# Designing a minibinder for immunity protein 35

Our target is immunity protein 35 of a polymorphic toxin system, from Actinocorallia, possibly just one domain of it.

Target sequence: MTTTIDNDLLARQELMDELHHLLQERGMNVRLRRHPSGIPKLKVRSGTWTETVQCAGAEGVYAFVTAHGRLLGSGDELRTVADIVQFMATRRQR

Starting binder: EEEEEEEGERAKRIIRYLRFLLRRLKNKKISKEDAKEILKKLDDFAEFAPKFDAYVNNSKDGNSYARRLLRNFVRLQITVFLKLREILKK

Folding the sequences together gives this model.
């Protein structure tokens, strides 16, 4: 196997772990779920609002997207992505 | 059933469209109205992104071409997205 494929899987996992941590630090209700396909999903809840965040990409280029087709940002912008998720969740808490 | 759901071919079509959009965004001023329309189309591409990612990662071929295609697909989406967000923030 080429190490490039393994590096991609590891990189996306690390990015998702970091986003998970950032959202937990903000007091948000988040859970990191692993599916049989091996692609992790981050579940975000705020009241009755729920969202699933995924990380897609390869070879050092990764993006966070939602299950509803919203591009949240680059894997290089974790704080910005966390800000957007928090903003979305805060609007729903009103 | 047909084998017409080749995710790689859909990704290639989206990449070509994104390259066209990026050239127009670099060379031409785009109104906020046009930027909103383009942003909605990017949502369709973003919805496809995890499907294509799963396709590439579940392929047992170890195909470096497919990984490069995924990289370009994601890179172009990010580039166009950021440009549109700049236009809409002003």
């Amino acid at each position: 196997m080429t190490t490039t494929i393994d590096n991609d899987l590891l990189a996306r996992q690390e990015l998702m772990d970091e986003l998970h941590h950032l959202l937990q630090e903000r007091g948000m209700n988040v859970r990191l779920r692993r599916h049989p396909s091996g692609i992790p999903k981050l579940k975000v809840r705020s009241g009755t609002w729920t969202e699933t965040v995924q990380c897609a990409g390869a070879e050092g280029v990764y993006a966070f997207v939602t299950a509803h087709g919203r591009l949240l940002g680059s894997g290089d912008e974790l704080r910005t992505v966390a800000d957007i998720v928090q903003f979305m969740a805060t609007r729903r808490q009103r | 059933e047909e084998e017409e759901e080749e995710e790689g071919e859909r990704a290639k079509r989206i990449i070509r469209y994104l390259r066209f959009l990026l050239r127009r965004l670099k060379n031409k001023k785009i109104s906020k109205e046009d930027a909103k329309e383009i942003l909605k189309k990017l949502d369709d591409f973003a919805e496809f992104a995890p499907k294509f990612d799963a396709y590439v990662n579940n392929s047992k071929d170890g195909n470096s071409y497919a990984r490069r295609l995924l990289r370009n697909f994601v890179r172009l989406q990010i580039t166009v997205f950021l440009k549109l967000r700049e236009i809409l923030k002003k």

Every structure here is a prediction, and every verdict on binding is computed from those structures rather than measured.

## The target's strands and neighbouring helix

Our first trial makes two replacements in the binder's third helix, Arg67 to Phe and Ile78 to Phe. Arg67 lies against the target's Thr4 and Ile5 and forms a salt bridge with its Glu59, while Ile78 rests on its Ala63 and Ser74. The pair ranks far worse than the start. No reliable binding arrangement emerges, so we cannot tell whether lost charge or added bulk is responsible.

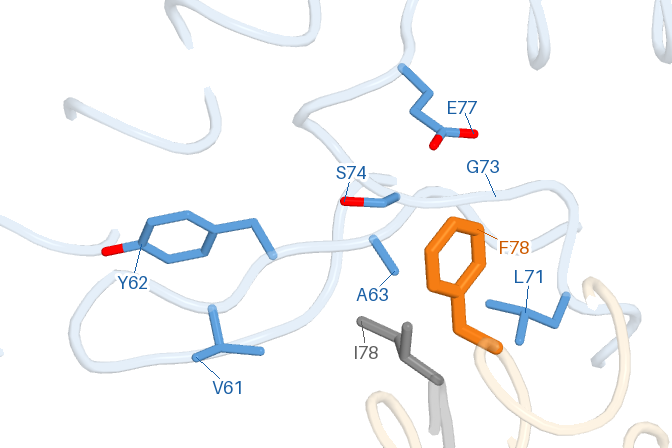
Ile78 to Phe near the target's Ala63 and Ser74, with the old side chain gray, the new one orange and target residues blue. Throughout, dashed lines are the polar contacts of just the one model drawn; the discussion ignores those that don't recur across predictions.

Next we try Asp53 to Trp and Gln77 to Met. Asp53, in the binder's second helix, pairs with the target's Arg12, touches Ala56 and hydrogen bonds to the Gly57 backbone. Gln77, in the third helix, only grazes the target's Leu71. This design scores below the start. Trp spreads over the target's Arg12, Ile39 and Gln54 through Ala56, and Met settles on Leu71, but the binder's Pro50 loses the target's Gln54. Perhaps the large ring crowds its neighbours.

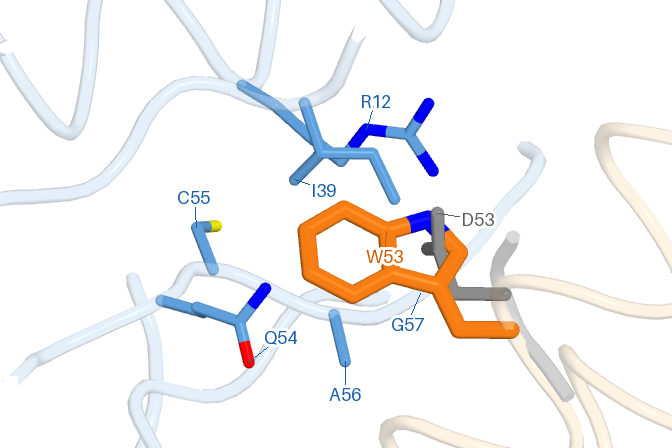
Asp53 to Trp beside the target's Arg12, Ile39 and Ala56.

Now take Ile78 to Thr alone, at the binder's contact with the target's Ala63 and Ser74. The replacement is predicted to be harmful. Thr hardly reaches either residue, and the binder's Pro50 again parts from the target's Gln54. A smaller, more polar side chain probably leaves this patch underfilled.

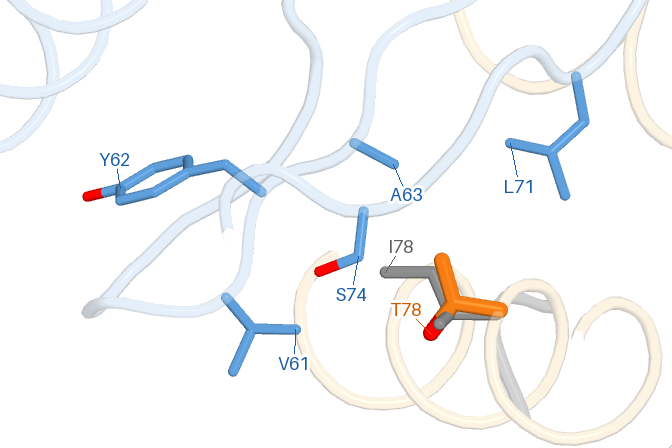
Ile78 to Thr facing the target's Ala63, Leu71 and Ser74.

At the margins, we combine Ala54 to Trp with Arg85 to Ile. The binder's Ala54 brushes the target's Ile39, and its Arg85 brushes the target's Leu72 and Ile84. The result is a poorer predicted binder. Trp still only skims Ile39, and Ile finds no lasting partner, so the added hydrophobic surface seems to buy nothing.

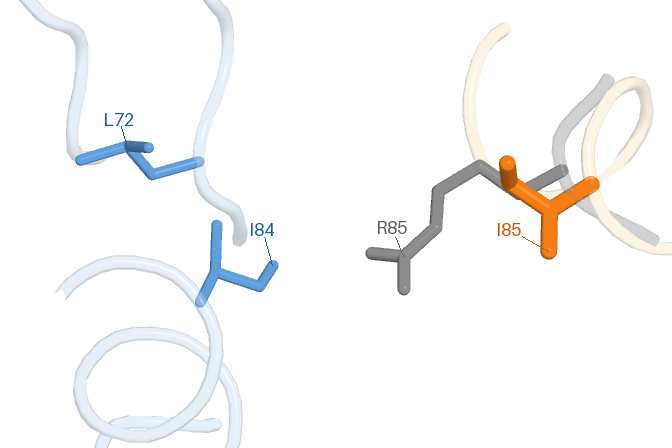
Arg85 to Ile near the target's Leu72 and Ile84.

## Around the target's loop at Gly69 and Leu71

We return to the binder's light touch on the target's Leu71 with Gln77 to Leu. This ranks better and becomes the running best. Leu sits firmly against Leu71, although the binder's Ala46 lets go of the target's Gly69. A hydrophobic partner likely suits that leucine better than an amide does. Met made this contact too, but its companion Trp53 may have masked any benefit.

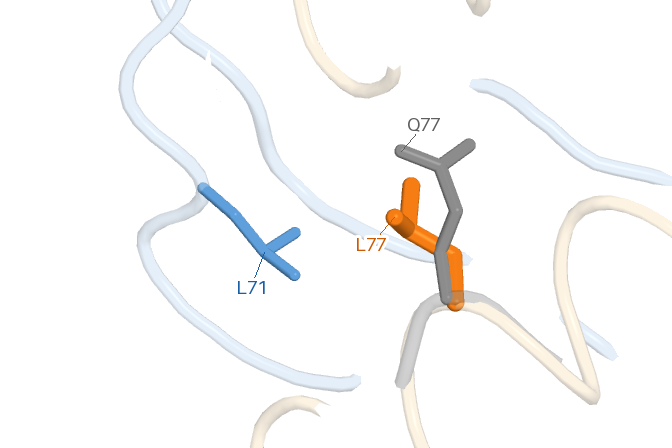
Gln77 to Leu beside the target's Leu71.

With Leu77 in place, what about reversing a charge? Glu47 to Lys changes a second-helix residue that lies against the target's Gly69. The replacement is predicted to be neutral, and we leave it behind. Lys keeps the same contact, suggesting that charge matters little here.

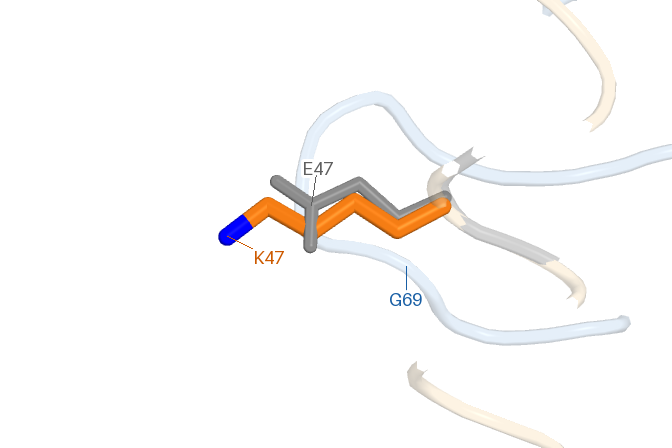
Glu47 to Lys next to the target's Gly69.

Ile78 to Met puts a flexible chain where the binder meets the target's Ala63 and Ser74. It scores below the running best. Met keeps both partners and adds Leu71 and Gly73, yet the binder's Arg67, Val74 and Phe81 each lose a contact. The longer chain may be shifting the helix, so a gain at one position costs contacts along its length.

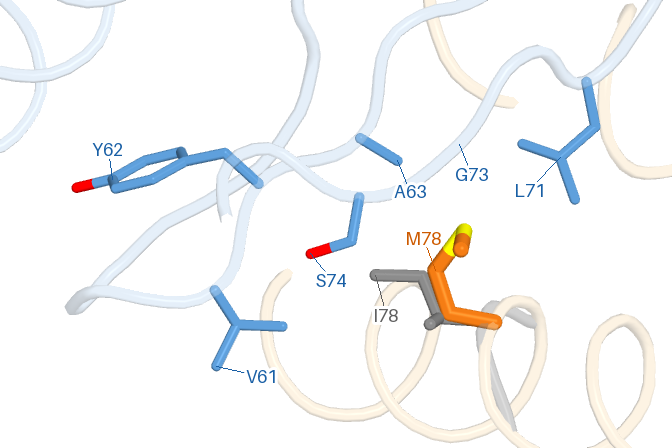
Ile78 to Met among the target's Ala63, Leu71, Gly73 and Ser74.

## Along the binder's third helix

Consider Leu70 to Trp together with Phe81 to Tyr. Leu70 covers the target's Gly57 and Ala58, and Phe81 covers its Leu71 and Leu72. The design ranks far worse, and the prediction cannot place it with confidence. Trp could be too large for a close approach to the strand, or Tyr's hydroxyl unwelcome among leucines; this trial cannot separate the two.

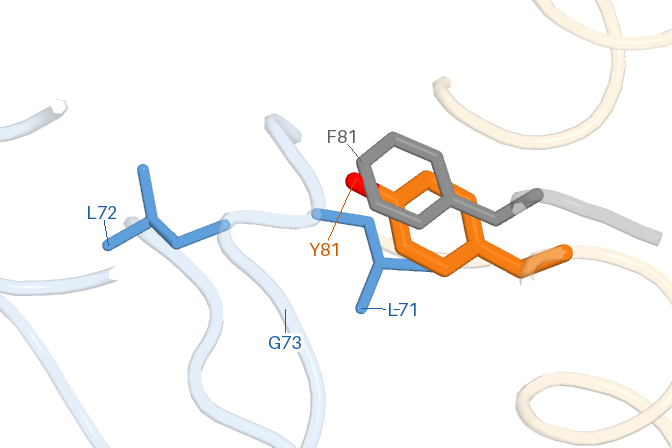
Phe81 to Tyr beside the target's Leu71, Leu72 and Gly73.

Arg67 to Lys preserves a positive charge. In the running best, Arg67 touches the target's Thr4 and Ile5, hydrogen bonds to the Thr4 backbone and pairs with Asp8. The change is predicted to be harmless but no help, so Arg stays. Lys forms salt bridges with the target's Asp6 and Asp8 and touches Ala58. Either basic residue appears able to find an acidic partner here.

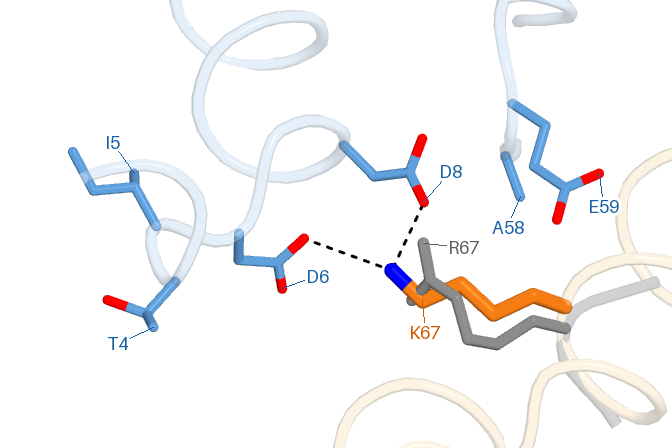
Arg67 to Lys near the target's Thr4, Ile5, Asp6 and Asp8.

One turn along, we try Arg71 to Leu. This arginine lies across the target's Ala58, Glu59 and Val61 and hydrogen bonds to the Glu59 backbone. The design ranks about level with the running best and is set aside. Leu keeps all three neighbours without the hydrogen bond, so arginine's hydrocarbon stem may be what counts.

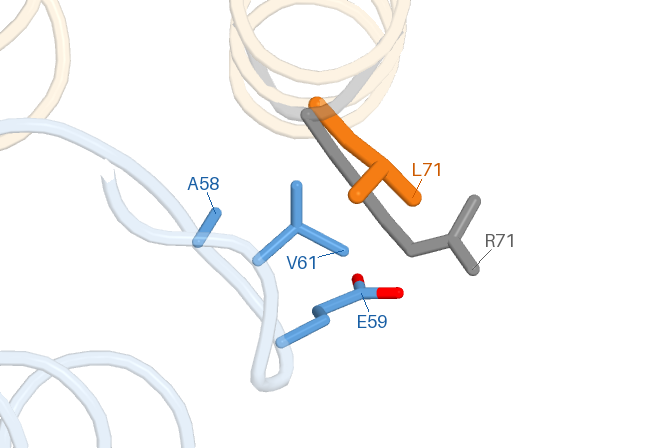
Arg71 to Leu against the target's Ala58, Glu59 and Val61.

## The rim and the central strands

Our next trial joins Asp43 to Leu with Asn57 to Val, both in the binder's second helix. Asp43 rests on the target's Gly69, and Asn57 hydrogen bonds to its Arg12. Together they are predicted to be deleterious. Leu only grazes the target's Gly69 and Arg70, while Val trades the hydrogen bond for contact with Leu9 and Ile39. The binder's Arg67 also loses its polar links to the target's Thr4 and Asp8. Either replacement could be responsible.

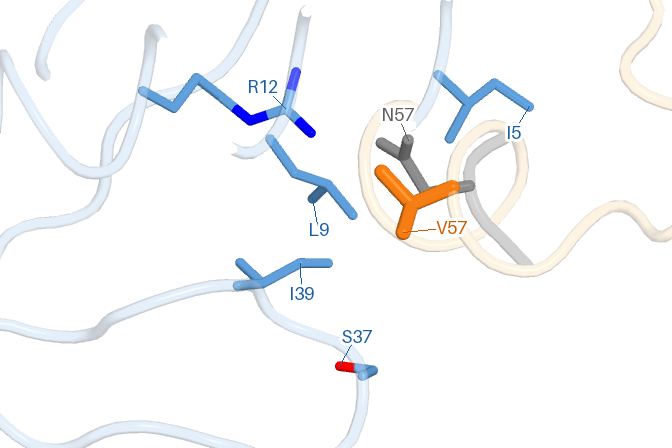
Asn57 to Val near the target's Leu9, Arg12 and Ile39.

Now Asp43 to Leu, at the target's Gly69, comes with Val74 to Ala. The binder's Val74 sits centrally, on the target's Gly57, Val61, Tyr62 and Ala63. We get a poorer predicted binder. Leu again scarcely meets Gly69, and Ala retains only Val61. Shrinking the valine plausibly opens a gap, though we cannot assign it the loss alone.

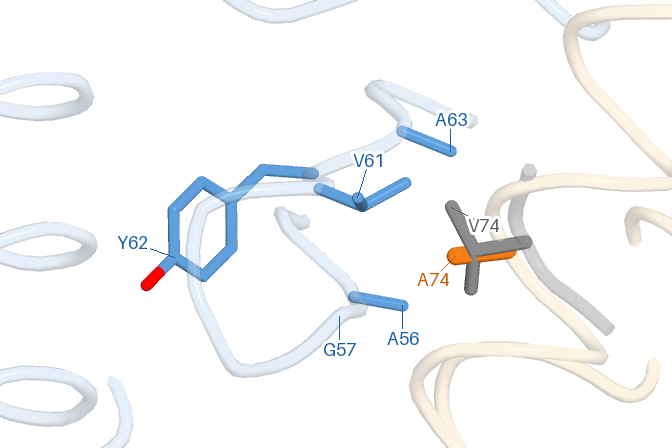
Val74 to Ala over the target's Gly57, Val61, Tyr62 and Ala63.

Next door, Arg75 to Tyr alters a binder residue that just brushes the target's Val61. The ranking is essentially unchanged, and we keep Arg. Tyr makes the same glancing contact, probably too peripheral to matter.

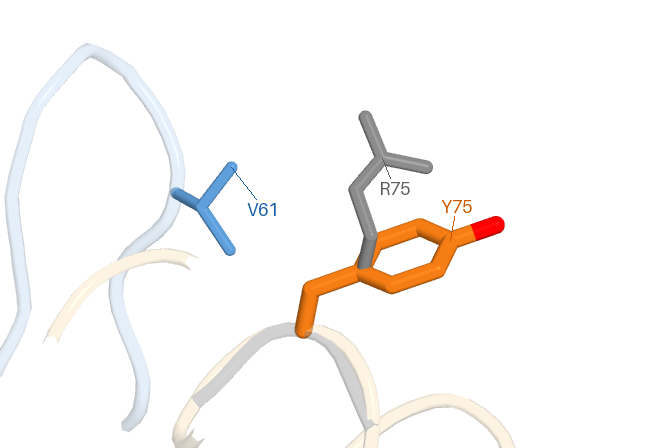
Arg75 to Tyr near the target's Val61.

Here is Asn57 to Val by itself, at the binder's hydrogen bond to the target's Arg12. It is predicted to be neutral and is not carried forward. Val touches the target's Leu9 instead, apparently an even trade. That points to Asp43 to Leu as the likelier cause of the loss when the two were combined.

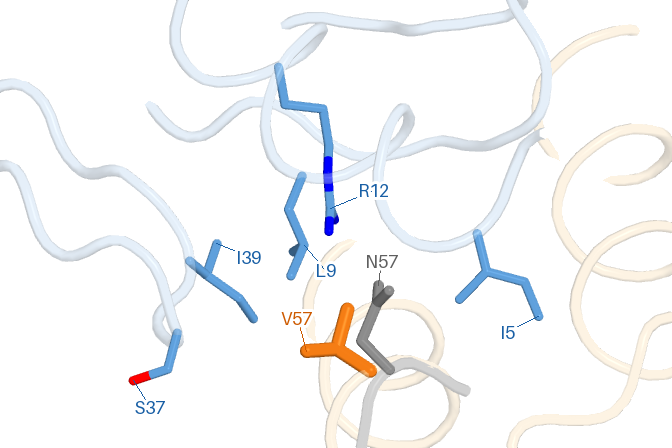
Asn57 to Val among the target's Ile5, Leu9 and Arg12.

## Where both binder helices meet the target

We now pair Pro50 to Leu with Ile78 to Leu. Pro50, in the binder's second helix, touches the target's Gln54 and Val65, while Ile78 touches its Ala63 and Ser74. The design scores above the running best and takes its place. Both leucines keep those partners, with Leu50 adding the target's Ala67 and Leu78 its Gly73. The binder's Asn57 gains the target's Ile39, while Arg67 leaves Thr4. Removing proline may steady the helix, and Leu78 may fill its space without Met's extra reach, but neither is tested alone.

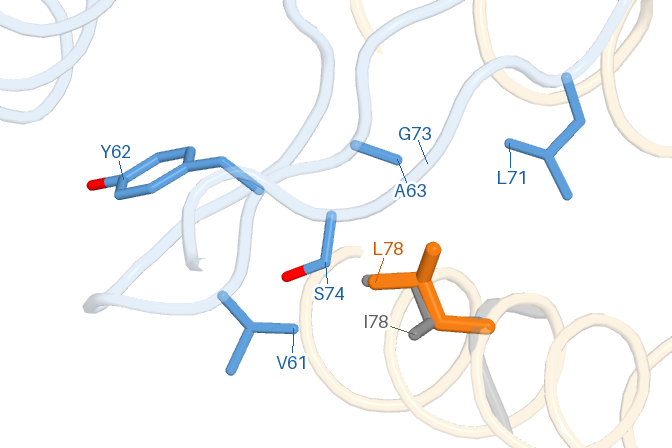
Ile78 to Leu against the target's Ala63, Gly73 and Ser74.

On this new background, Leu82 to Ala trims a binder side chain that only skims the target's Glu77. It ranks about the same, so Leu remains. Ala has no persistent target contact, and there was presumably little to lose.

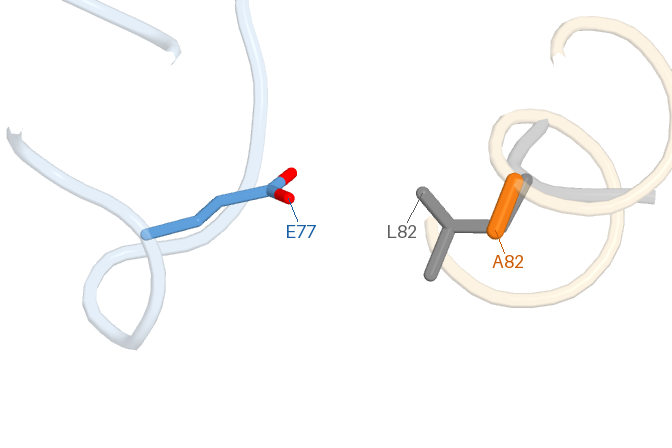
Leu82 to Ala near the target's Glu77.

Then we combine Ala46 to Gly with Asp53 to Leu. The binder's Ala46 rests on the target's Leu71, and Asp53 still has its Arg12 salt bridge, Ala56 contact and Gly57 backbone hydrogen bond. The pair is predicted to be beneficial and becomes the running best. Gly merely brushes the target's Val65 and Gly69, while Leu nestles against Arg12, Ile39 and Ala56. The binder's Asn57 gains a hydrogen bond to the target's Ser37 backbone, and Leu78 loses Gly73. Hydrophobic contact may make up for the salt bridge when the side chain is smaller than Trp, although Gly46 could also contribute.

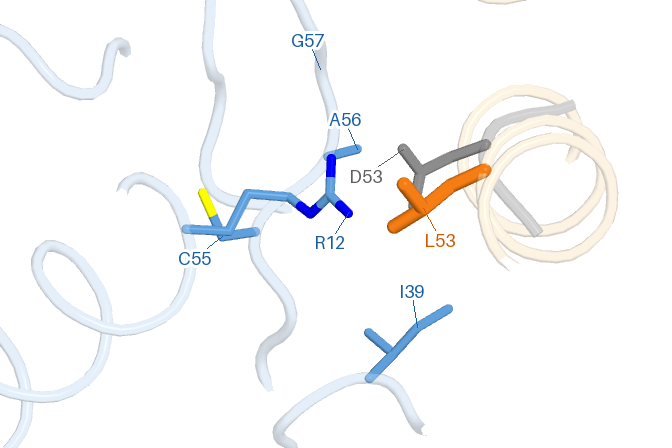
Asp53 to Leu between the target's Arg12, Ile39 and Ala56.

## The whole interface

That design is the overall best, ranking far better than the start, with a confidently predicted interface. It carries Ala46 to Gly, Pro50 to Leu, Asp53 to Leu, Gln77 to Leu and Ile78 to Leu.

Final binder: EEEEEEEGERAKRIIRYLRFLLRRLKNKKISKEDAKEILKKLDDFGEFALKFLAYVNNSKDGNSYARRLLRNFVRLLLTVFLKLREILKK

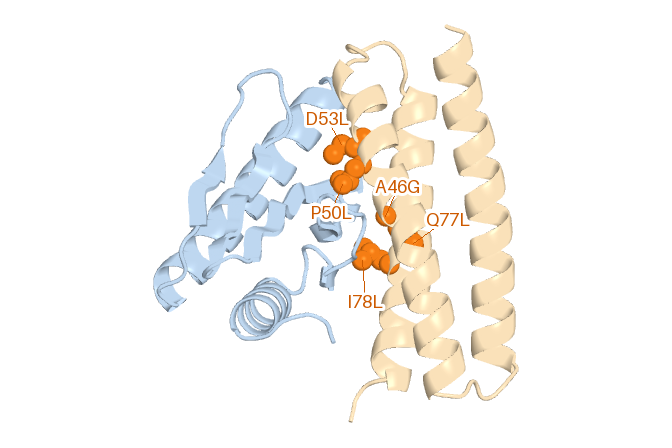
The final complex, with the target pale blue, the binder pale orange and side chains that differ from the start as orange spheres.

So what does this target want? The predictions favor medium-sized hydrophobic side chains across its strands and adjoining loops. The clearest case is the binder's Leu77 on the target's Leu71. Leucines at binder positions 50, 53 and 78 are also favored, though each arrived with a second replacement. The binder's Leu70 and Val74 cover the strands around the target's Gly57 and Val61, and its Leu42 and Phe81 add to the contact with Leu71.

Around that core, the predictions favor keeping the binder's Asp43, which ends up paired with the target's Arg70, and a basic residue at position 67. The binder's Arg85 also finishes in a salt bridge, with the target's Glu77. Binder positions 47, 57, 71, 75 and 82 tolerate the single replacements tried.

The predictions disfavor Thr or Met at binder position 78, and the pairs containing Leu43 or Ala74. They also warn against bulk: every trial that introduces Trp or Phe ranks worse, albeit always alongside another change. What they favor is a side chain that fits its space and leaves its neighbours' contacts largely intact.